Target, a Roadblock/LAMTOR2 domain-containing protein from Vulcanisaeta: MESSVGKEVVDTLEEFMSRVFPDIVGALVVRRDGLPVAFKVSNEFNAKVVSAMVAIARGTIDRLGVELSLGEPAISIVQYTKDTLLIAPLSKDLILTAIAKPEPNLGLILLEIEKLKDKLTKILIE

Starting design, a 63-residue minibinder: NNSYSIDNPKDIKAVQKVIKRHLKTLLKSGAVSEEEFKYLKERVEKAKNDKDFVKVIMAIVAI

The predicted pose of the binder on its target:
């Protein structure tokens, strides 16, 4: 997304990354259908690959909630051996994704994610 | 060209590779049949743009 709205979303992602520096190495807004909307990621990540795989993963997480009658996902956190992945709903069709170092300050990140969701909702939905 | 689109050879190959790997995992675990695997793999291999990838990703998401 290369519109003025797209620039505002990217700037907002950069502010989020700055507030939790240096723990976050990537932040993305992803469509549920696998296309990126906006991103700021370190060079080791291909945002299109991340977006496709995050959409697929979110679909499985949704299915799990349905099959186990747990409701809708509010936040998903996977601590891999190298990095930590966070996936949160932003809207019906949008996913917020963050990639963090392996032992990040999760408390601060989760607090800042809620602020980020509020800001992005105003930009993208209003 | 749009830097957000999957329409250049490098991005197409990168996205195809990860989706095909995922499909193999689904086959091994039994989440998809041999017929479903062959169909989805073919769709991934023929994908050339955002529209093509959206279709195959949505099909996988529905599993």
């Amino acid at each position: 997304m290369e519109s003025s709205v797209g620039k505002e979303v990217v700037d907002t992602l950069e502010e989020f990354m700055s507030r939790v520096f240096p723990d976050i190495v990537g932040a993305l807004v992803v469509r549920r259908d696998g296309l990126p909307v906006a991103f700021k990621v370190s060079n080791e990540f291909n945002a299109k690959v991340v977006s496709a795989m995050v959409a697929i993963a979110r679909g499985t997480i949704d299915r799990l909630g349905v099959e186990l009658s747990l409701g809708e996902p509010a936040i998903s956190i996977v601590q891999y051996t190298k990095d930590t992945l966070l996936i949160a709903p932003l809207s019906k069709d949008l996913i917020l994704t963050a990639i963090a170092k392996p032992e990040p300050n999760l408390g601060l990140i989760l607090l800042e994610i809620e602020k980020l969701k509020d800001k992005l909702t105003k930009i993208l939905i209003e | 060209n749009n830097s957000y689109s999957i329409d250049n050879p490098k991005d197409i190959k990168a996205v195809q590779k990860v989706i095909k790997r995922h499909l193999k995992t689904l086959l091994k675990s039994g989440a998809v049949s041999e017929e479903e695997f062959k169909y989805l793999k073919e769709r991934v291999e023929k994908a050339k743009n955002d529209k093509d990838f959206v279709k195959v990703i949505m099909a996988i998401v529905a599993i």

The target site combined a largely nonpolar helical face (V49, A52, M53, A55, I56, G59) with a loop running from R32 through D33 to P36. Around these lay strand residues V37 and F39 and polar groups including N46, K48, R58, D62 and R63. All structures and binding outcomes were computed predictions, not laboratory measurements. Each candidate was built on, and compared with, the current lead, initially the starting design.

## Candidate 1

With V54→Y/I57→Y, the prediction was that the starting design would remain the better binder. Both mutations put large aromatic rings in place of branched side chains on binder helix 3. Neither design could be placed reliably on the target, so contacts offered no explanation.

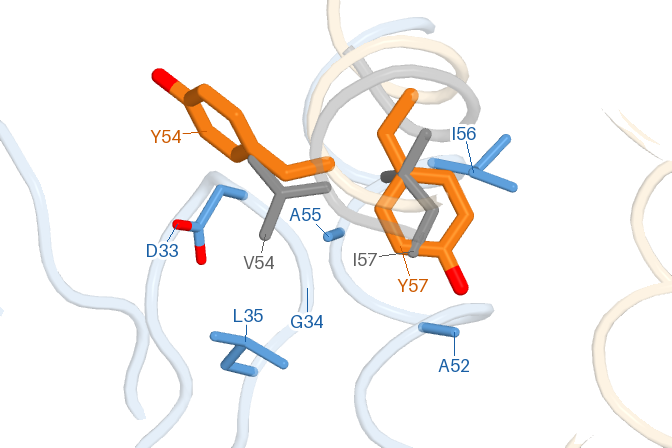
V54→Y/I57→Y near target D33, L35, A52 and I56, with old side chains gray, new ones orange and target residues blue. Only one of the repeated predictions is pictured each time, with dashes for its possible hydrogen bonds; the text follows the consensus of the predictions, so the two can differ.

## Candidate 2

With A62→L engineered in, the target was predicted to find the binder an essentially unchanged partner. Enlarging this helix 3 side chain left the binding mode uncertain, and the starting design stayed.

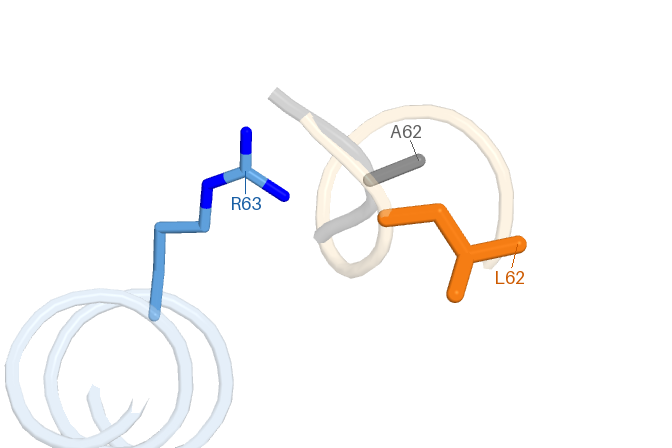
A62→L beside target R63.

## Candidate 3

For V54→S/V61→R, binding was expected to be far stronger than the current lead's. A well-defined complex now appeared. On binder helix 3, S54 hydrogen-bonded to target D33. Binder R61 lay against target R32, A55 and G59, hydrogen-bonded to the backbones of R32 and A55, and formed a salt bridge with D62.

Unlike valine, serine and arginine can make directional polar bonds, which probably fixed the helix in place despite the like charge of target R32. Neither mutation was tested alone, and both were carried forward.

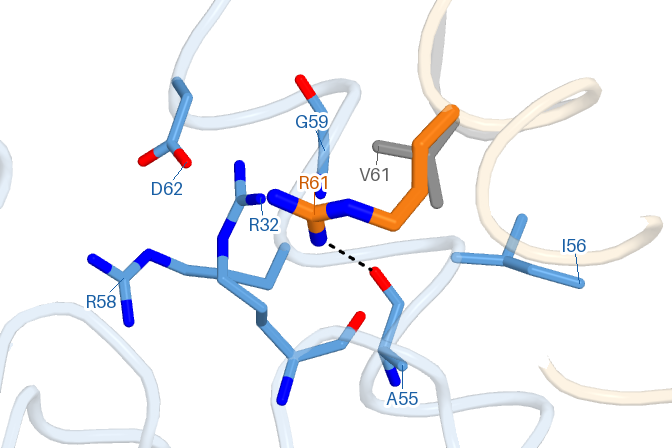
V61→R among target R32, A55, G59 and D62.

## Candidate 4

The computed verdict on F53→W was strongly destabilizing for binding. On binder helix 3, phenylalanine had only grazed target D33, and tryptophan merely brushed D33 and L35. Elsewhere, binder I57 shifted from target G34 and A52 to I56, and binder S3 lost its backbone hydrogen bond to target K48, although binder D11 gained a bond to target N46. The larger ring may have displaced the binder.

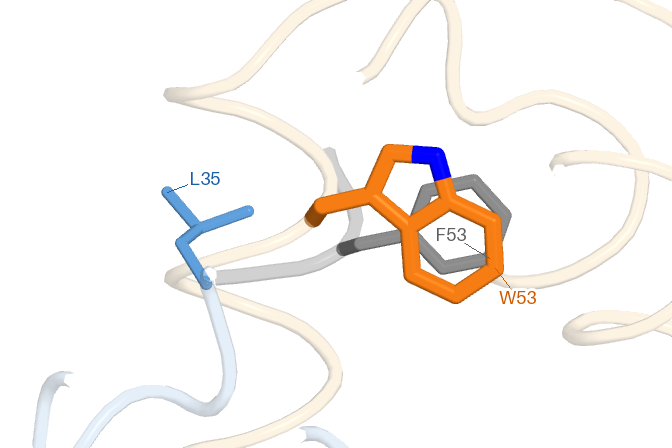
F53→W beside target L35.

## Candidate 5

According to the structural model, S5→Y/I63→Y decreased binding. Binder S5 had skimmed target K48, whereas Y5 made a backbone hydrogen bond to it. Binder position 63 stayed in marginal contact with target R63, and binder R61 gained packing against target I56. These contacts did not explain the decline.

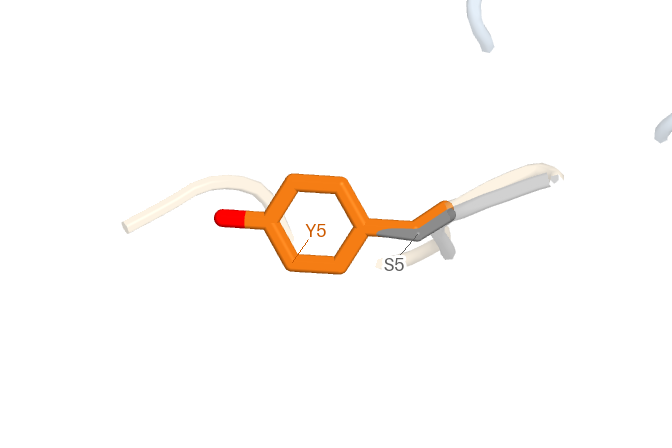
S5→Y, with no target residue close enough to draw.

## Candidate 6

Against the current lead, Y4→P won on predicted affinity and was kept. The tyrosine, in the binder's N-terminal loop, had spread across target M1, E2, V37, A38 and F39. Proline rested on target P36 instead, and binder D11 gained a hydrogen bond to target N46. Because proline restricts the backbone, a better-positioned loop may have outweighed the smaller footprint.

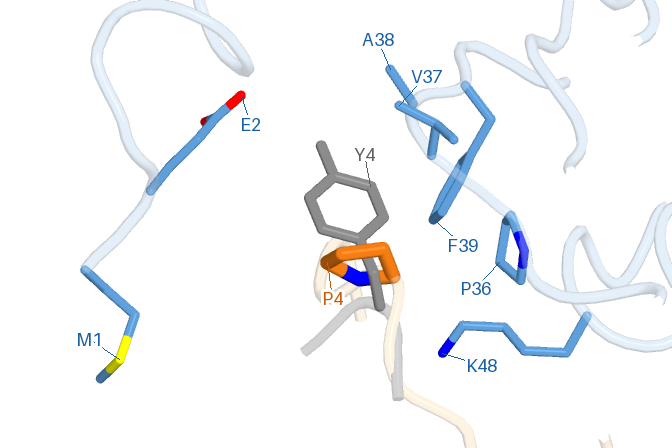
Y4→P near target M1, E2, P36, V37 and F39.

## Candidate 7

Adopting D11→W/I60→W was predicted to leave the current lead the better binder by far. On binder helix 1, D11 had hydrogen-bonded to target N46 and formed a salt bridge with K48, while I60 on helix 3 had leaned on target I56. The candidate had no dependable placement. Lost charge pairing, added bulk or both could have been responsible.

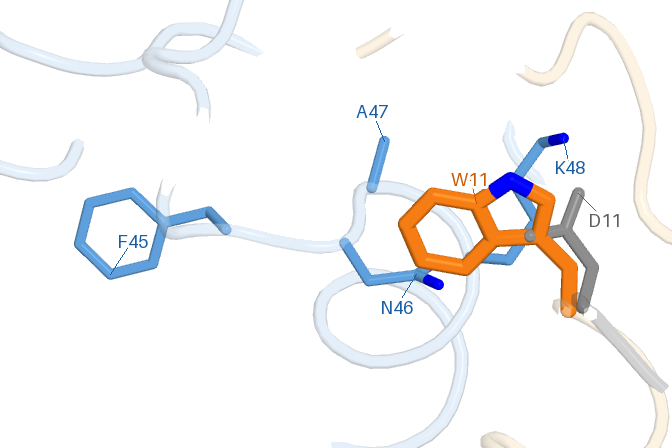
D11→W laid onto the earlier design's pose, near target N46 and K48.

## Candidate 8

Engineering in V18→A/I19→L/S29→A gave the target a tighter predicted partner, which became the current lead. All three mutations lay in binder helix 1. A18 only grazed target V49 and M53, where valine had packed. L19 brushed target A52 and M53 as well as I56, which isoleucine had skimmed, and position 29 had no lasting contact in either form.

Binder R61 gained packing against target I56 but lost its bond to the R32 backbone. The helices may have settled more comfortably, though no single mutation could be credited.

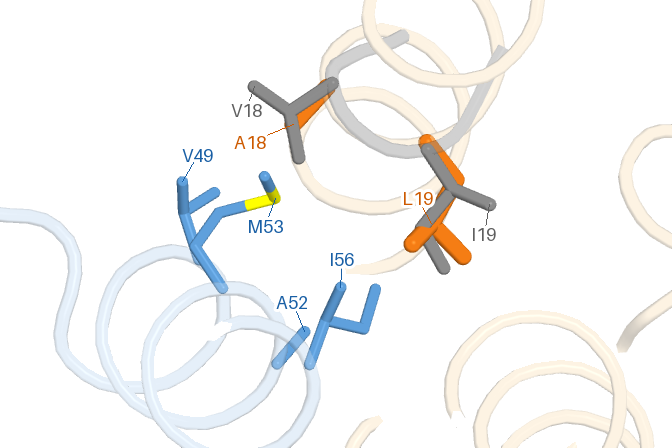
V18→A/I19→L facing target V49, A52, M53 and I56.

## Candidate 9

For P4→F, binding was expected to be weaker than the current lead's. Binder P4 had covered target P36 and V37, whereas phenylalanine lay on V37, A38 and F39, much as tyrosine had. Both aromatics thus trailed proline, suggesting that loop shape or contact with P36 mattered more than covering the target strand.

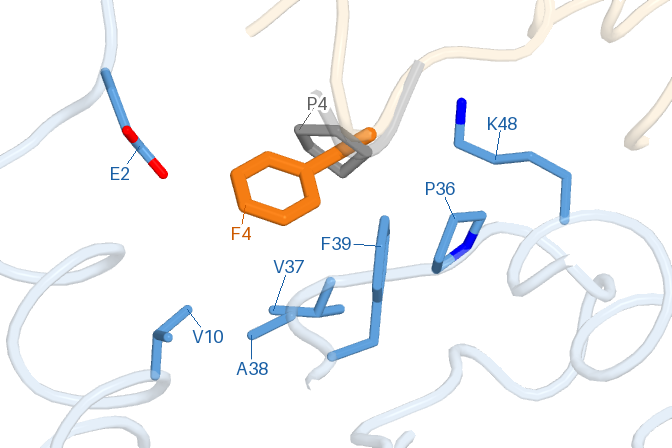
P4→F near target P36, V37, A38 and F39.

## Candidate 10

For D11→P, the modelled verdict was a severe destabilization of binding. The mutation removed the binder carboxylate that had engaged target N46 and K48, and the complex became uncertain. Proline also lacks the amide hydrogen used in helical bonding, so distortion of helix 1 may have compounded the loss.

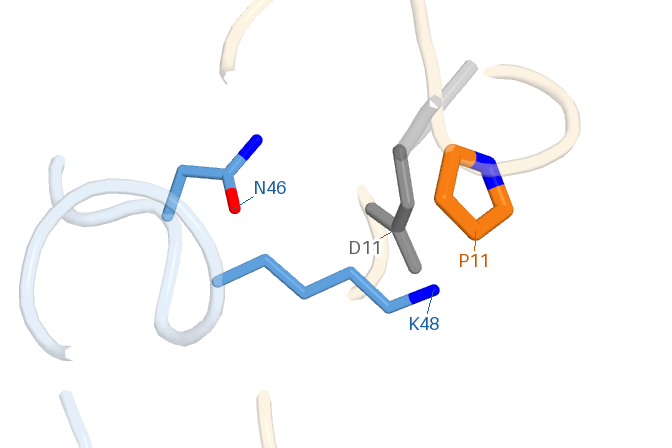
D11→P beside target N46 and K48.

## Candidate 11

The model indicated that N2→L/A18→Y/I63→L reduced binding. Binder positions 2 and 63 still only skimmed target F39 and R63, respectively. Y18 packed against target V49, A52, M53 and I56, well beyond alanine's light touch, and binder R61 regained its bond to the target R32 backbone.

However, binder D11 lost its bond to target N46, and binder H22 and R61 lost packing against target M53 and G59, respectively. The tyrosine may have gained its contacts by propping the surfaces apart.

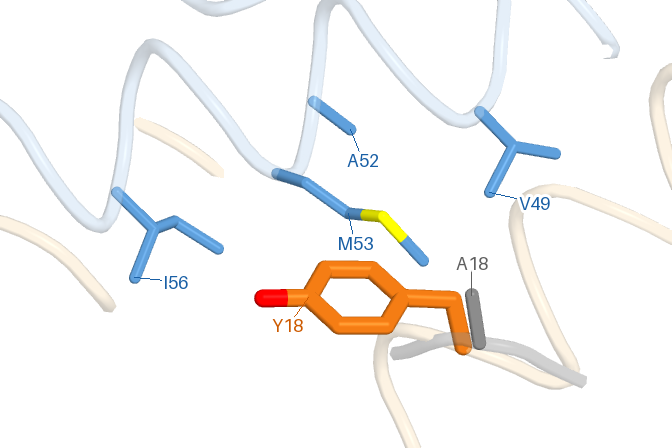
A18→Y against target V49, A52, M53 and I56.

## Candidate 12

Against the current lead, N2→W/D50→L/M58→R lost heavily on predicted affinity. Binder position 2 went from grazing target F39 to packing against V10, and position 50 moved from target L35 to K48. Binder position 58 exchanged packing against target R32 and D33 for a salt bridge with D33.

In the binder's loop, S3 gained contact with target F39 but lost its bond to K48, while P4 and I6 lost packing against target P36 and L35, respectively. The new contacts apparently could not make up for this rearrangement.

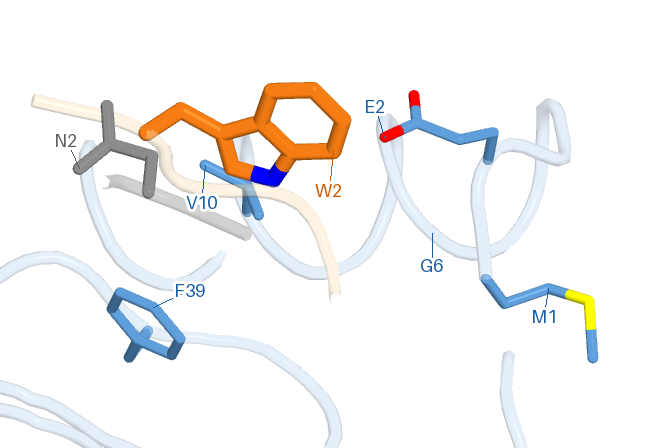
N2→W near target V10 and F39, with the old binder laid onto the new pose.

## Candidate 13

With S5→W/S54→H/R61→H, the current lead was predicted to remain much the better binder. Binder S5 had made a backbone hydrogen bond to target K48, S54 had bonded to target D33, and R61 had paired with target D62. No reliable arrangement survived. Histidine, bulkier than serine and shorter and usually less charged than arginine, plausibly suited neither helix 3 position, but the effects could not be separated.

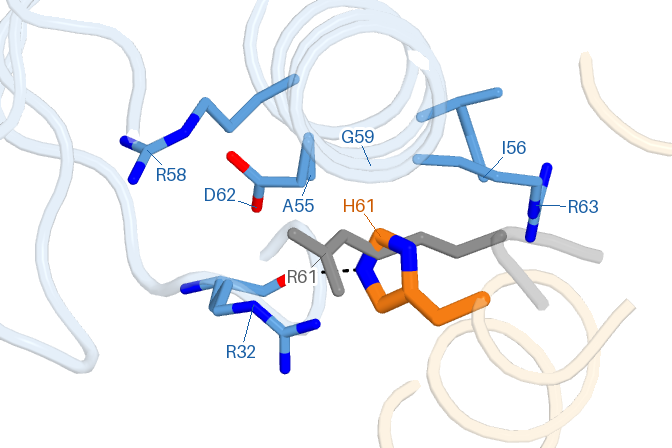
R61→H among target R32, A55, D62 and R63.

## Candidate 14

Once A18→Y/L19→F/R61→K was built in, the target was expected to find the binder a far looser partner. Binder A18 and L19 had rested lightly on the target helix around M53, and the candidate's placement was unresolved. The aromatics may have crowded that face. Lysine kept the charge at position 61, but lacked arginine's broad guanidinium group for bonding to target D62 and nearby backbone together.

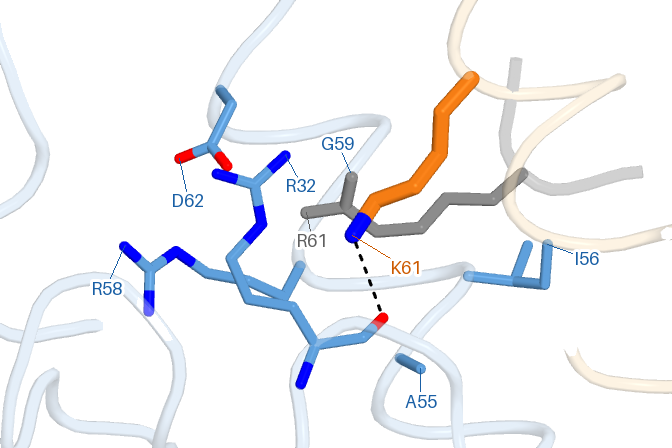
R61→K among target R32, A55, G59 and D62.

## Candidate 15

For A14→M/R61→F, the expectation was much weaker binding than the current lead's. Binder A14 had just reached target N46 and V49, and the candidate again lacked a trustworthy binding mode. Phenylalanine could supply neither arginine's salt bridge nor its side-chain hydrogen bonds, although crowding by methionine might also have contributed.

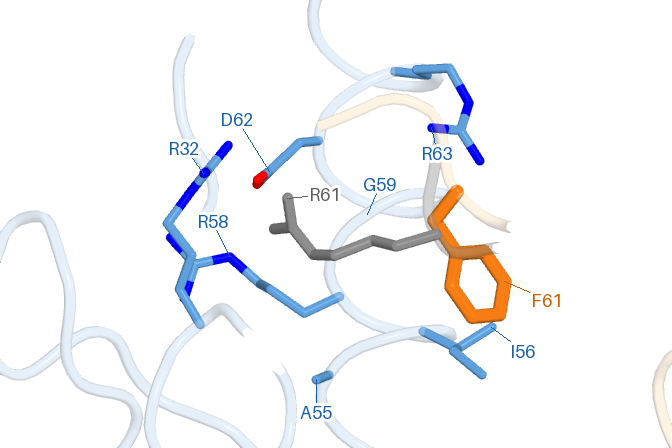
R61→F laid onto the earlier design's pose, near target R32, A55 and D62.

## Candidate 16

The predicted verdict on N1→W was destabilizing for binding. The binder's terminal asparagine had lightly touched target F39 and K48, while tryptophan found no persistent contact. So small a change in contacts left the cause unclear.

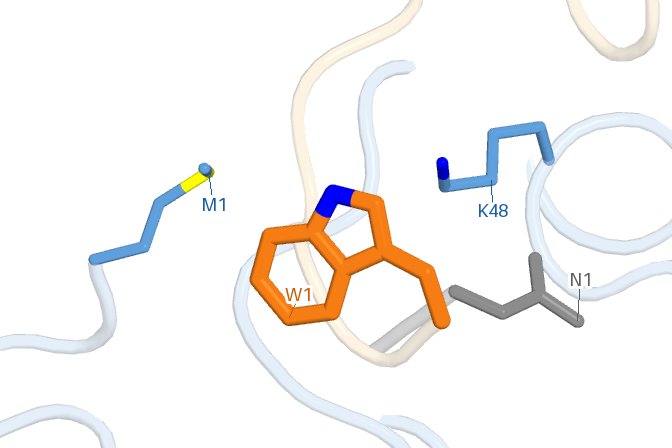
N1→W near target M1 and K48.

## Candidate 17

According to the structural model, I57→Y sharply decreased binding. Both side chains packed against target D33, G34 and A52, but neighbouring binder residues M58 and R61 lost packing against target R32 and A55, respectively. Tyrosine was probably too large to let helix 3 sit closely.

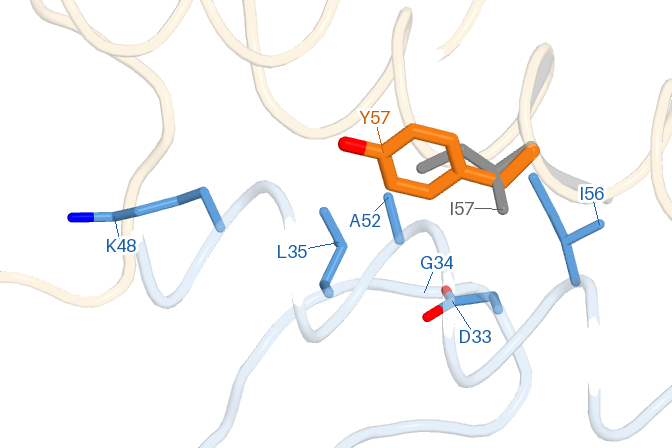
I57→Y among target D33, G34, A52 and I56.

## What the predictions favored

The best design overall was candidate 8, carrying Y4→P/V18→A/I19→L/S29→A/V54→S/V61→R and predicted to bind far better than the start.

Its sequence: NNSPSIDNPKDIKAVQKALKRHLKTLLKAGAVSEEEFKYLKERVEKAKNDKDFSKVIMAIRAI

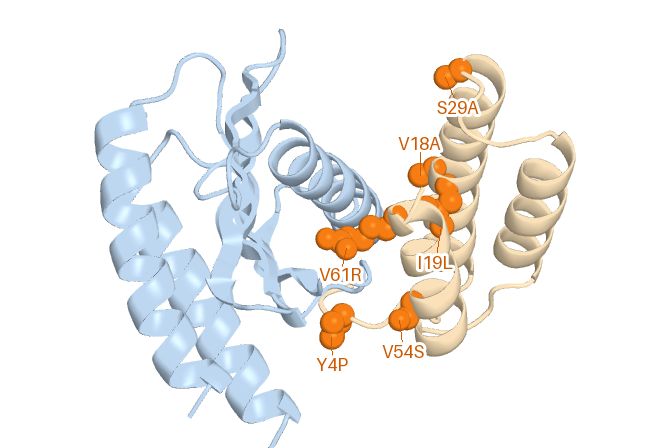
The whole final complex, with the target pale blue, the binder pale orange and side chains that differ from the start as orange spheres.

The predictions favored polar anchors around a compact nonpolar core. On binder helix 3, this meant arginine at 61 for target D62 and the A55 backbone, together with a small hydroxyl side chain at 54 for target D33. Between them, binder I57, M58 and I60 supplied nonaromatic packing against the target's loop and helix.

On binder helix 1, the preferred pattern was aspartate at 11 for target N46 and K48, with V15 and H22 against the target helix and alanine and leucine at 18 and 19. The binder's N-terminal loop did best with proline at 4 over target P36 and V37, backbone hydrogen bonds from S3 and S5 to target K48, and I6 against target L35.

The predictions disfavored replacing binder D11 or R61, although R61 was only ever changed alongside other positions. They also disfavored aromatics at binder positions 4 and 57, tryptophan at 1 and 53, and combinations adding bulk at 14, 18 or 19. Side chains that left the surrounding interface intact generally fared better than larger ones with more contacts of their own.